The target was a Cro/C1-type helix-turn-helix (HTH) domain-containing protein from Desulfonema limicola; the sequence used may be just one domain of it.

Target sequence: MVKFNLKKLISEQEFKEKRRISVREISEITGISKTTLSLIANSKGDYKTNSENIEKLCQYFNCTPNDLMTIVPDPPDGGEQREGEKVK

Starting 91-residue minibinder: SARELRRIQNDIEDVVEVFDDHNMPSDETLAAMMLFDQDPNNYYIIRHLLRLFLRSLQNVPHPTREMRRAIRVLRREIRVARRLIREQQHQ

The target's site comprised Lys7, Val23, Arg24, Lys34, Thr35, Thr36, Ser38, Leu39 and Asn42 in helices, and Ser22, Ser33, Lys44, Asp46 and Tyr47 in loops. The binder faced it with helix 1, which included Glu13, Asp14, Glu17 and Asp20, and helix 2, which included Asp27, Leu30, Met33, Met34 and Asp37.

All structures were modelled, and every binding outcome was a prediction from the modelled interface, not a measurement. Each variant was made from and compared with the parent, the best design up to that point. All mutations were in the binder, and they were carried forward only if the variant outranked its parent.

## Variant 1: Glu17→Pro

Glu17→Pro rendered the binder neither more nor less potent in the prediction. Glu17, in helix 1, had formed salt bridges with the target's Arg24 and Lys34. Proline kept only close contact with them and added target Val23, while binder Asp14 also lost its bridge to Lys34. The new nonpolar contact may have offset the lost charge pairs. The parent was kept.

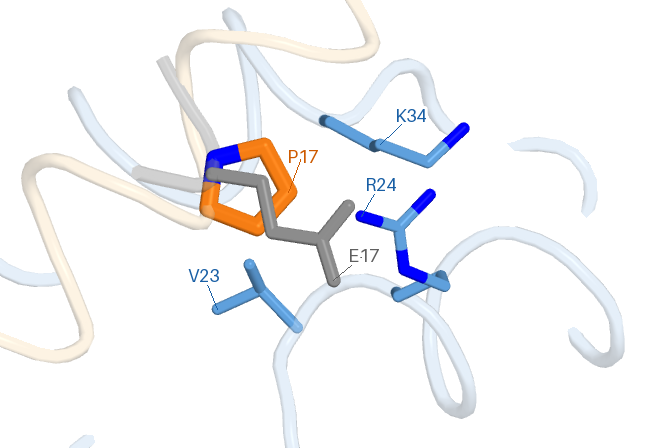
Glu17→Pro beside target Val23, Arg24 and Lys34, with the old side chain gray, the new one orange and target residues blue. Only one of the repeated predictions is pictured each time, with dashes for its possible hydrogen bonds; the discussion ignores those that don't recur across predictions.

## Variant 2: Val16→Thr

The Val16→Thr variant was predicted to bind worse. Both side chains only grazed the target's Lys34, Thr35 and Ser38 from helix 1, so the contacts did not explain the loss. Threonine replaces a methyl with a hydroxyl, which may have been costly to shield from water without a partner.

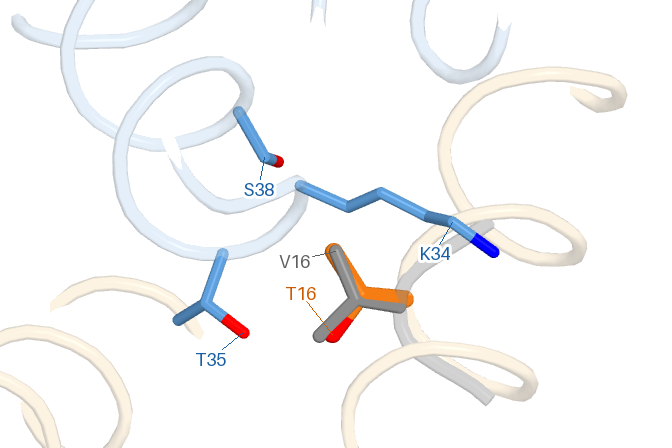
Val16→Thr with target Lys34, Thr35 and Ser38.

## Variant 3: Val16→Phe/Leu30→Trp

Val16→Phe/Leu30→Trp was a large loss for predicted binding. Phe16 pressed against target Ser38. In helix 2, Leu30 had rested on target Asn42, whereas tryptophan also reached Leu39, Ser43 and Asp46, hydrogen-bonding to the last.

The binder shifted, gaining contacts around target Thr35 but losing Glu13's hydrogen bond to the target Lys34 backbone and Glu17's salt bridge to target Arg24. The added bulk may have displaced helix 1, though neither mutation could be blamed alone.

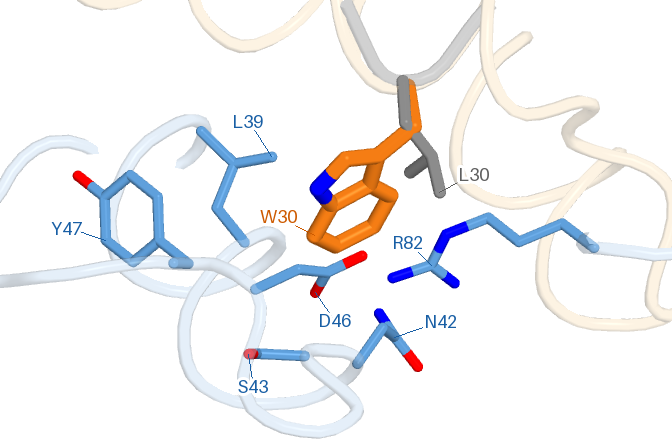
Leu30→Trp with target Leu39, Asn42, Ser43, Asp46, Tyr47 and Arg82, the old binder superimposed on the new pose.

## Variant 4: Met33→Tyr

According to the prediction, Met33→Tyr made the binder much worse at holding the target. Met33, in helix 2, had lain against the target's Thr35 and Leu39. The variant could not be placed reliably, so its contacts were unknown. A rigid aromatic ring plausibly did not fit where a flexible methionine had.

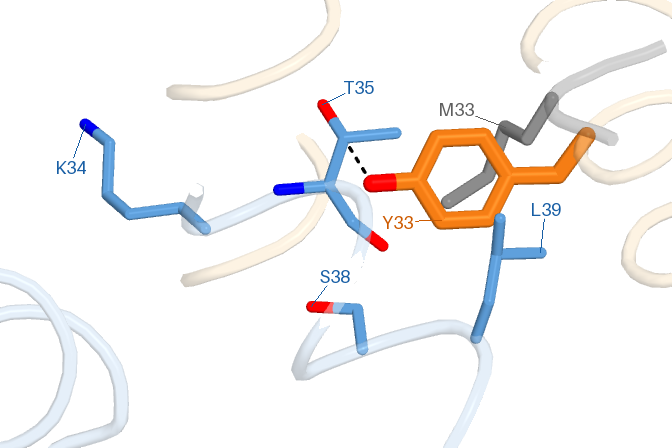
Met33→Tyr with target Lys34, Thr35, Ser38 and Leu39.

## Variant 5: Asp37→Glu/Gln89→Asn

The computed outcome of Asp37→Glu/Gln89→Asn for target engagement was an improvement. Like the aspartate, Glu37 in helix 2 hydrogen-bonded to the target's Thr36 and Tyr47 and leaned on Leu39 and Tyr47. Position 89, in helix 4, had no consistent target contact before or after. Glutamate's extra methylene may have eased the hydrogen-bond geometry, but the mutations were not tested separately. Both were carried into the new parent.

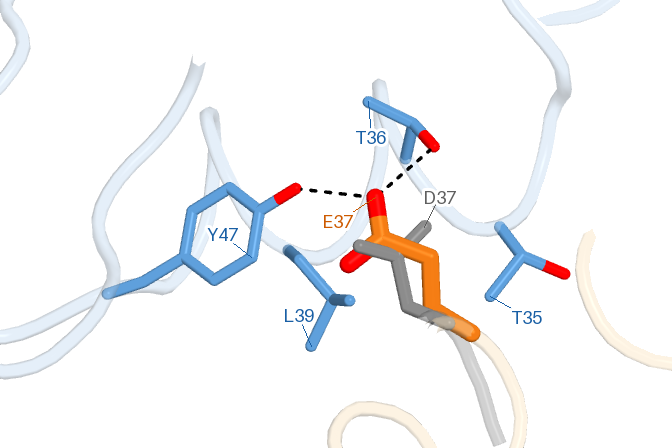
Asp37→Glu with target Thr35, Thr36, Leu39 and Tyr47.

## Variant 6: Asp27→Trp

Asp27→Trp lowered the binder's predicted potency. Asp27, in helix 2, had formed a salt bridge with Lys44 in a target loop. Tryptophan gave this up and lay against target Asp46. An aromatic ring beside a carboxylate was probably a poor substitute for a charge pair.

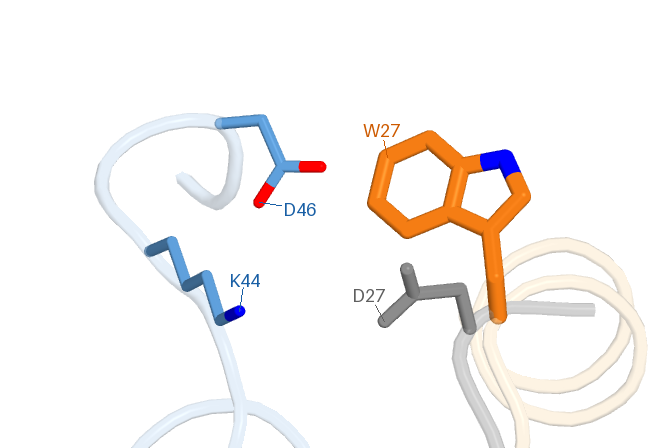
Asp27→Trp with target Lys44 and Asp46.

## Variant 7: Glu13→Tyr/Met33→Thr

The Glu13→Tyr/Met33→Thr variant was expected to bind far worse. Glu13, in helix 1, had touched target Ser33 and Lys34 and hydrogen-bonded to the backbone of Lys34 and Thr35 and to the Thr35 side chain. Tyrosine stayed against Lys34 and Thr35 without those bonds. Thr33 retained methionine's partners, and small contact changes appeared elsewhere. The missing hydrogen bonds were a likely cause, although the shorter, polar Thr33 may have contributed.

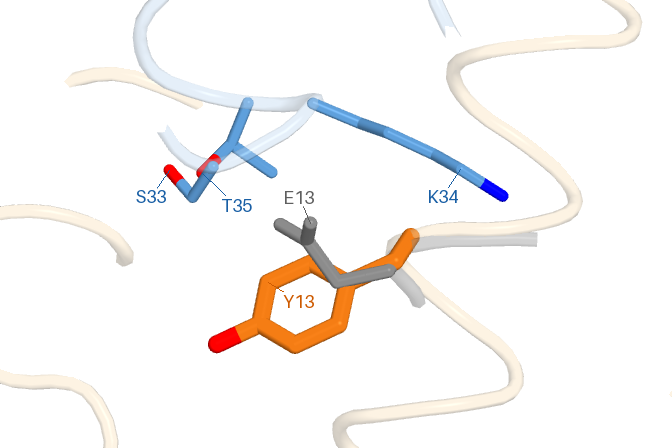
Glu13→Tyr with target Ser33, Lys34 and Thr35.

## Variant 8: Val16→Glu

Val16→Glu was a major setback for modelled binding. Valine had sat against target Lys34 in this parent. Glutamate instead hydrogen-bonded to target Thr35, while binder Glu13 lost its hydrogen bonds to Lys34 and Thr35. The new carboxylate seemed to compete with Glu13 for the same spot, so an added hydrogen bond came at the cost of an established network.

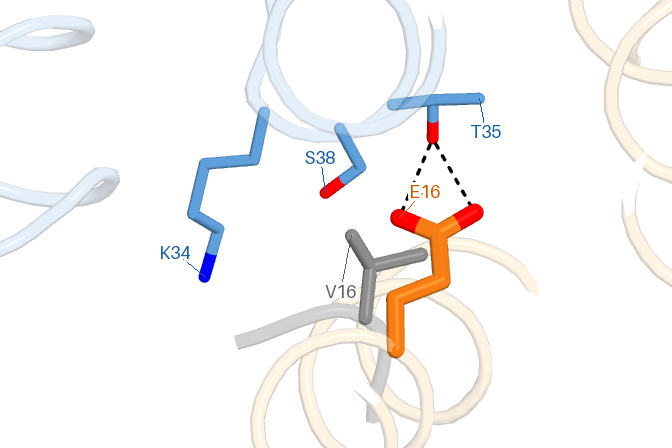
Val16→Glu with target Lys34, Thr35 and Ser38.

## Variant 9: Asp20→Leu/Met34→Arg

In the prediction, Asp20→Leu/Met34→Arg made the binder worse at holding the target. Leu20, in helix 1, touched the target's Val23 and Ser38 but could not keep aspartate's hydrogen bond to Ser38. Arg34, in helix 2, preserved methionine's contacts with target Leu39 and Tyr47 and added a salt bridge to Asp46. Either the lost hydrogen bond or a charge placed beside nonpolar surface could have outweighed these additions.

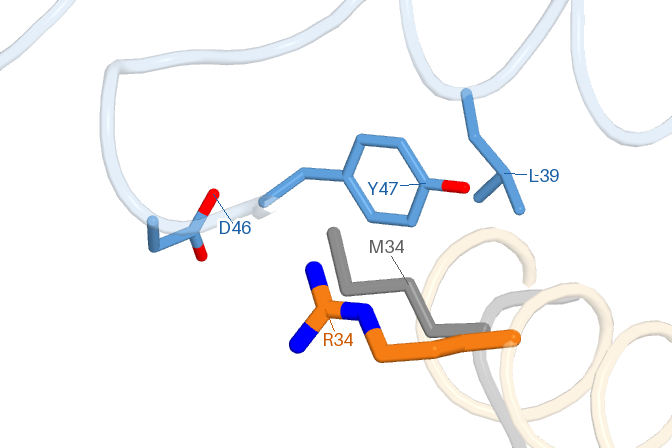
Met34→Arg with target Leu39, Asp46 and Tyr47.

## Variant 10: Glu13→Gln/Leu30→Ala

The predicted outcome of Glu13→Gln/Leu30→Ala was a steep loss of target engagement. Gln13 kept the hydrogen bonds to target Lys34 and Thr35 but lost the charge and the contact with Ser33. Ala30 no longer reached target Asn42 and only brushed Leu39. A neutral amide generally accepts hydrogen bonds more weakly than a carboxylate, but this pair alone could not show which mutation mattered more.

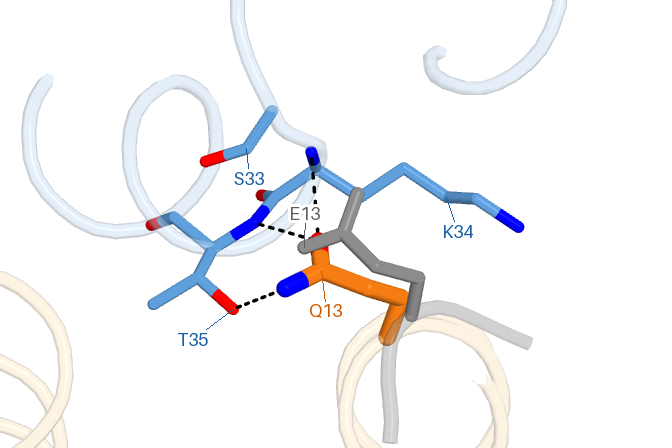
Glu13→Gln with target Ser33, Lys34 and Thr35.

## Variant 11: Leu30→Ala

Leu30→Ala alone rendered the binder less potent in the model. Alanine again gave up leucine's contact with target Asn42 and scarcely met Leu39, probably leaving that surface poorly covered. The loss was smaller than in variant 10, suggesting that Glu13→Gln had added its own cost despite preserving the hydrogen bonds.

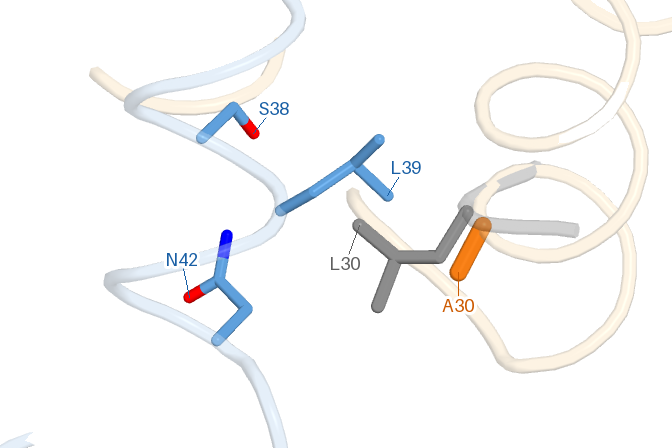
Leu30→Ala with target Ser38, Leu39 and Asn42.

## Variant 12: Phe36→Lys

The Phe36→Lys variant probably bound worse, going by the prediction. Either side chain made only glancing contact with target Thr35 from helix 2. Target Leu39 gained contact with binder Leu30 and lost it with Glu37. These changes offered no clear explanation, though phenylalanine may have helped hold the binder's helices in position.

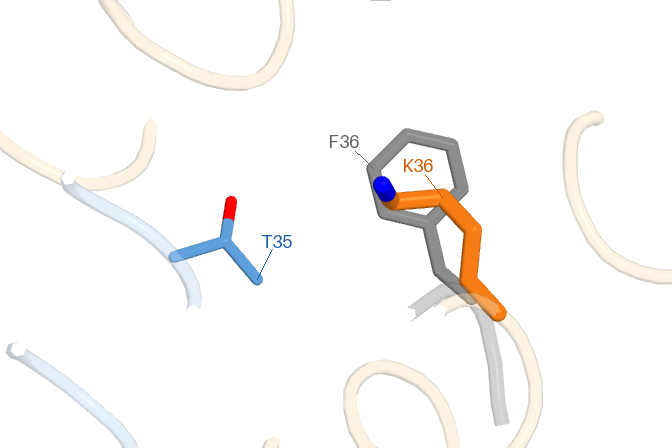
Phe36→Lys with target Thr35.

## Variant 13: Glu17→Arg/Leu30→Ala

Glu17→Arg/Leu30→Ala was a severe loss for computed binding. No dependable arrangement of the complex emerged. The drop exceeded that of Leu30→Ala alone, pointing to an added cost from Arg17, which would bring positive charge toward the target's Arg24 and Lys34. Since proline had been tolerated here, repulsion or bulk was a likelier reason than the mere loss of glutamate's salt bridges.

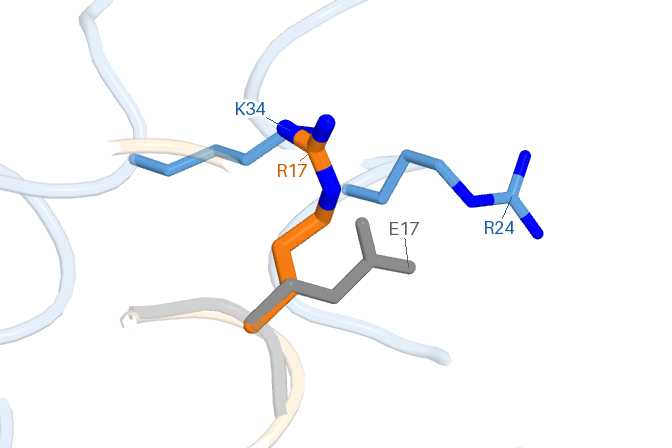
Glu17→Arg with target Arg24 and Lys34, the variant superimposed on the earlier design's pose.

## Variant 14: Asp20→Glu

According to the prediction, Asp20→Glu made the binder better at holding the target. In the parent, Asp20 had touched and hydrogen-bonded to target Ser38. Glutamate kept this, added a hydrogen bond to target Asn42 and reached Val23, which binder Glu17 now also contacted. The longer chain apparently supplied nonpolar contact, as leucine had, without sacrificing the polar tip. This variant became the parent.

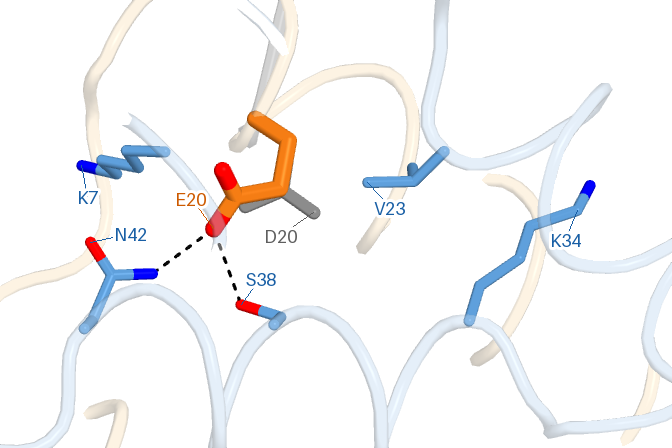
Asp20→Glu with target Lys7, Val23, Lys34, Ser38 and Asn42.

## Variant 15: Glu13→Pro/Phe36→Tyr

The modelled outcome of Glu13→Pro/Phe36→Tyr was a loss of engagement. Pro13 touched target Lys34 but made none of glutamate's hydrogen bonds, and binder Val16 lost contact with that lysine. Tyr36 had no lasting target contact, where phenylalanine had skimmed Thr35. The missing hydrogen bonds were again a plausible cause, though the mutations were not separated.

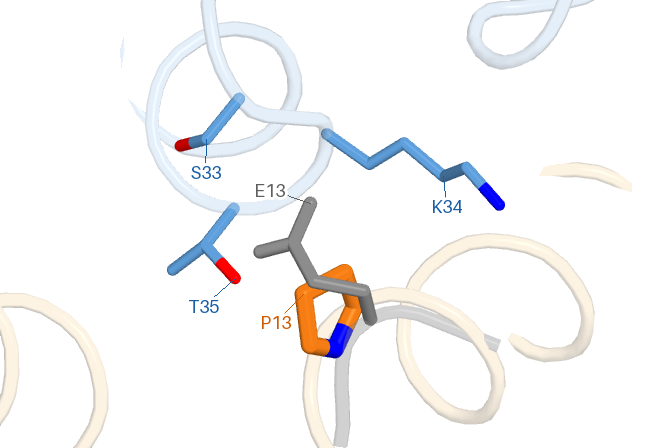
Glu13→Pro with target Ser33, Lys34 and Thr35.

## Variant 16: Glu13→Leu/Glu20→Arg

Glu13→Leu/Glu20→Arg left the binder far less potent in the prediction. The model could not settle on a position for it. Leucine could not reproduce Glu13's hydrogen bonds to target Lys34 and Thr35, and arginine reversed the charge facing target Ser38 and Asn42. Disturbing both polar anchors of helix 1 probably explained the result, in unknown shares.

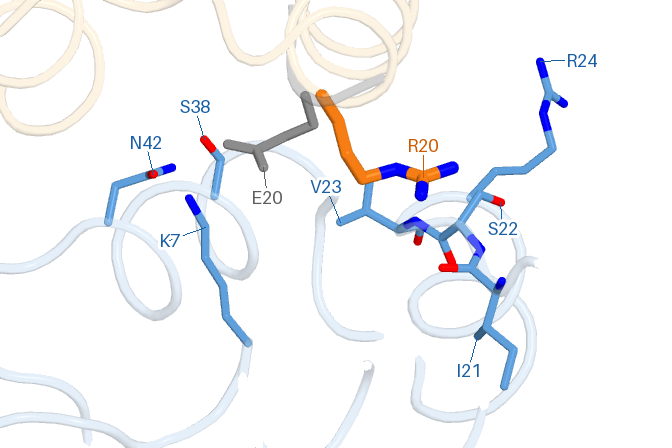
Glu20→Arg with target Lys7, Ile21, Ser22, Val23, Arg24, Ser38 and Asn42, the variant overlaid on the earlier design's pose.

## Variant 17: Met33→Leu

The Met33→Leu variant was predicted to bind about equally well. Leucine lay against the target's Thr35 and Leu39 as methionine had, while Thr35 gained contact with binder Glu37 and lost it with Val16. Together with the tyrosine result, this suggested room for a medium-sized aliphatic side chain. The parent kept methionine.

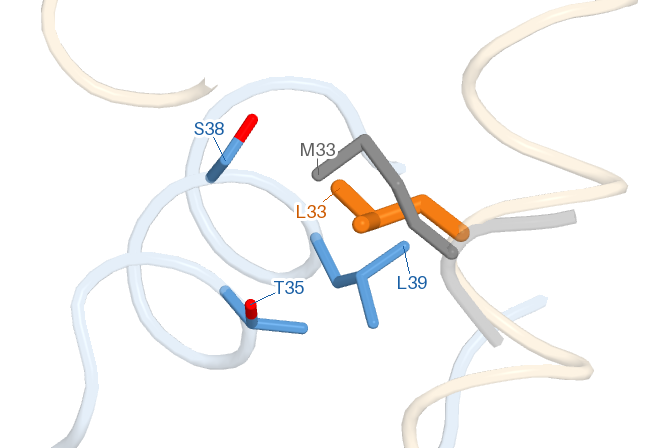
Met33→Leu with target Thr35, Ser38 and Leu39.

## Variant 18: Glu37→Arg

Glu37→Arg was a large loss for predicted binding. Arginine still hydrogen-bonded to target Thr36 and touched Leu39, and it reached Thr35, but it lost the hydrogen bond and close contact with Tyr47. Binder Glu13 also slipped from target Ser33. A carboxylate seemed better suited to linking the Thr36 and Tyr47 hydroxyls than the long, positive side chain.

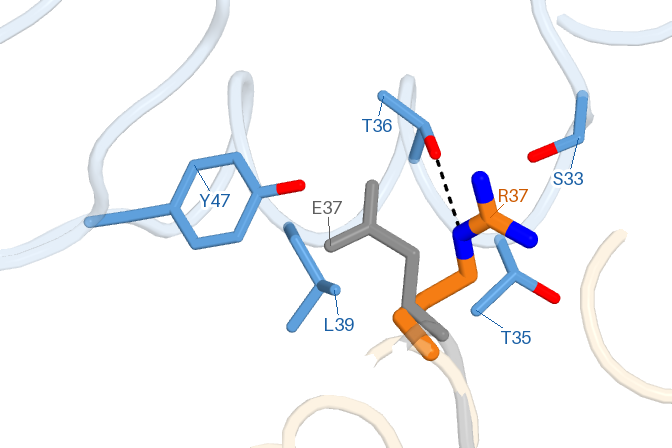
Glu37→Arg with target Ser33, Thr35, Thr36, Leu39 and Tyr47.

## Variant 19: Val16→Arg

By the prediction, Val16→Arg made the binder much worse at holding the target. Valine had nestled against the target's Lys34 and Thr35, whereas the variant's placement remained uncertain. Arginine could have crowded this spot and repelled Lys34. With threonine and glutamate also faring worse, the position appeared to prefer a compact, nonpolar residue.

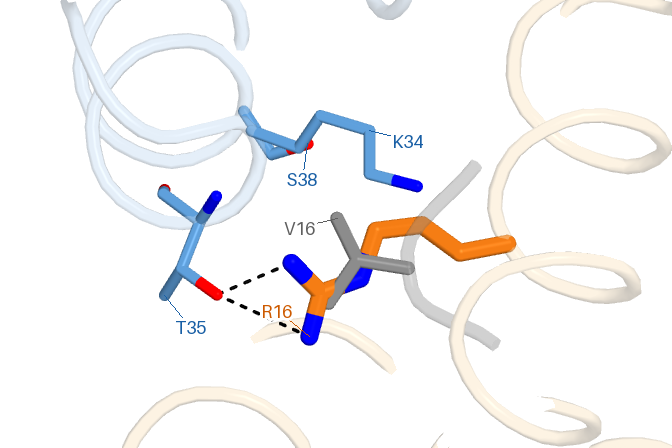
Val16→Arg with target Lys34, Thr35 and Ser38.

## The resulting design and what the target favored

The best design overall was variant 14, carrying Asp20→Glu/Asp37→Glu/Gln89→Asn. It was predicted to bind far better than the starting design, with a confidently modelled interface.

Final sequence: SARELRRIQNDIEDVVEVFEDHNMPSDETLAAMMLFEQDPNNYYIIRHLLRLFLRSLQNVPHPTREMRRAIRVLRREIRVARRLIREQNHQ

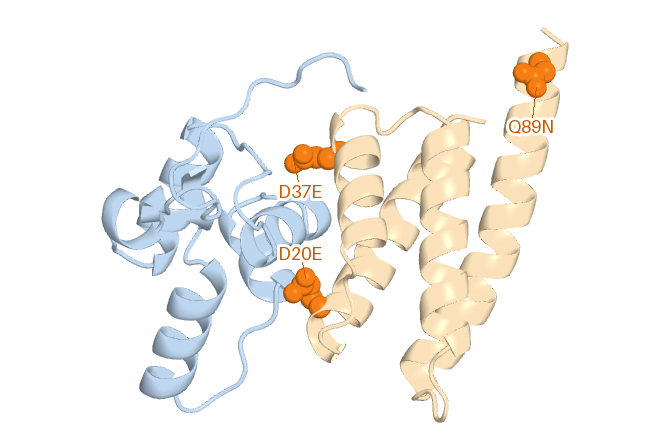
The whole final complex, with the target pale blue, the binder pale orange and side chains that differ from the start as orange spheres.

The predictions favored an acidic binder face with well-fitted aliphatic residues among its carboxylates. On helix 1, they favored Glu13 for the backbone of target Lys34 and Thr35, a compact Val16 beside it, and Glu20 to reach target Val23, Ser38 and Asn42. Binder Asp14 and Glu17 paired with the target's positive charges, but proline at 17 showed that those bridges could be traded away.

On helix 2, they favored Asp27 opposite target Lys44 and a carboxylate at 37, probably best as glutamate, between target Thr36 and Tyr47. Leu30, methionine or leucine at 33, and Met34 covered the surface around target Leu39, although position 34 was never changed alone. Phe36 was worth retaining despite its slight target contact.

The predictions argued against polar or charged residues at 16, tryptophan at 27, alanine at 30, tyrosine at 33, lysine at 36 and arginine at 37. Less directly, from combined mutations, they also disfavored replacing Glu13, putting arginine at 17 or 20, and adding aromatic bulk at 16 and 30 together. New contacts were generally not worth having when they displaced the existing hydrogen bonds.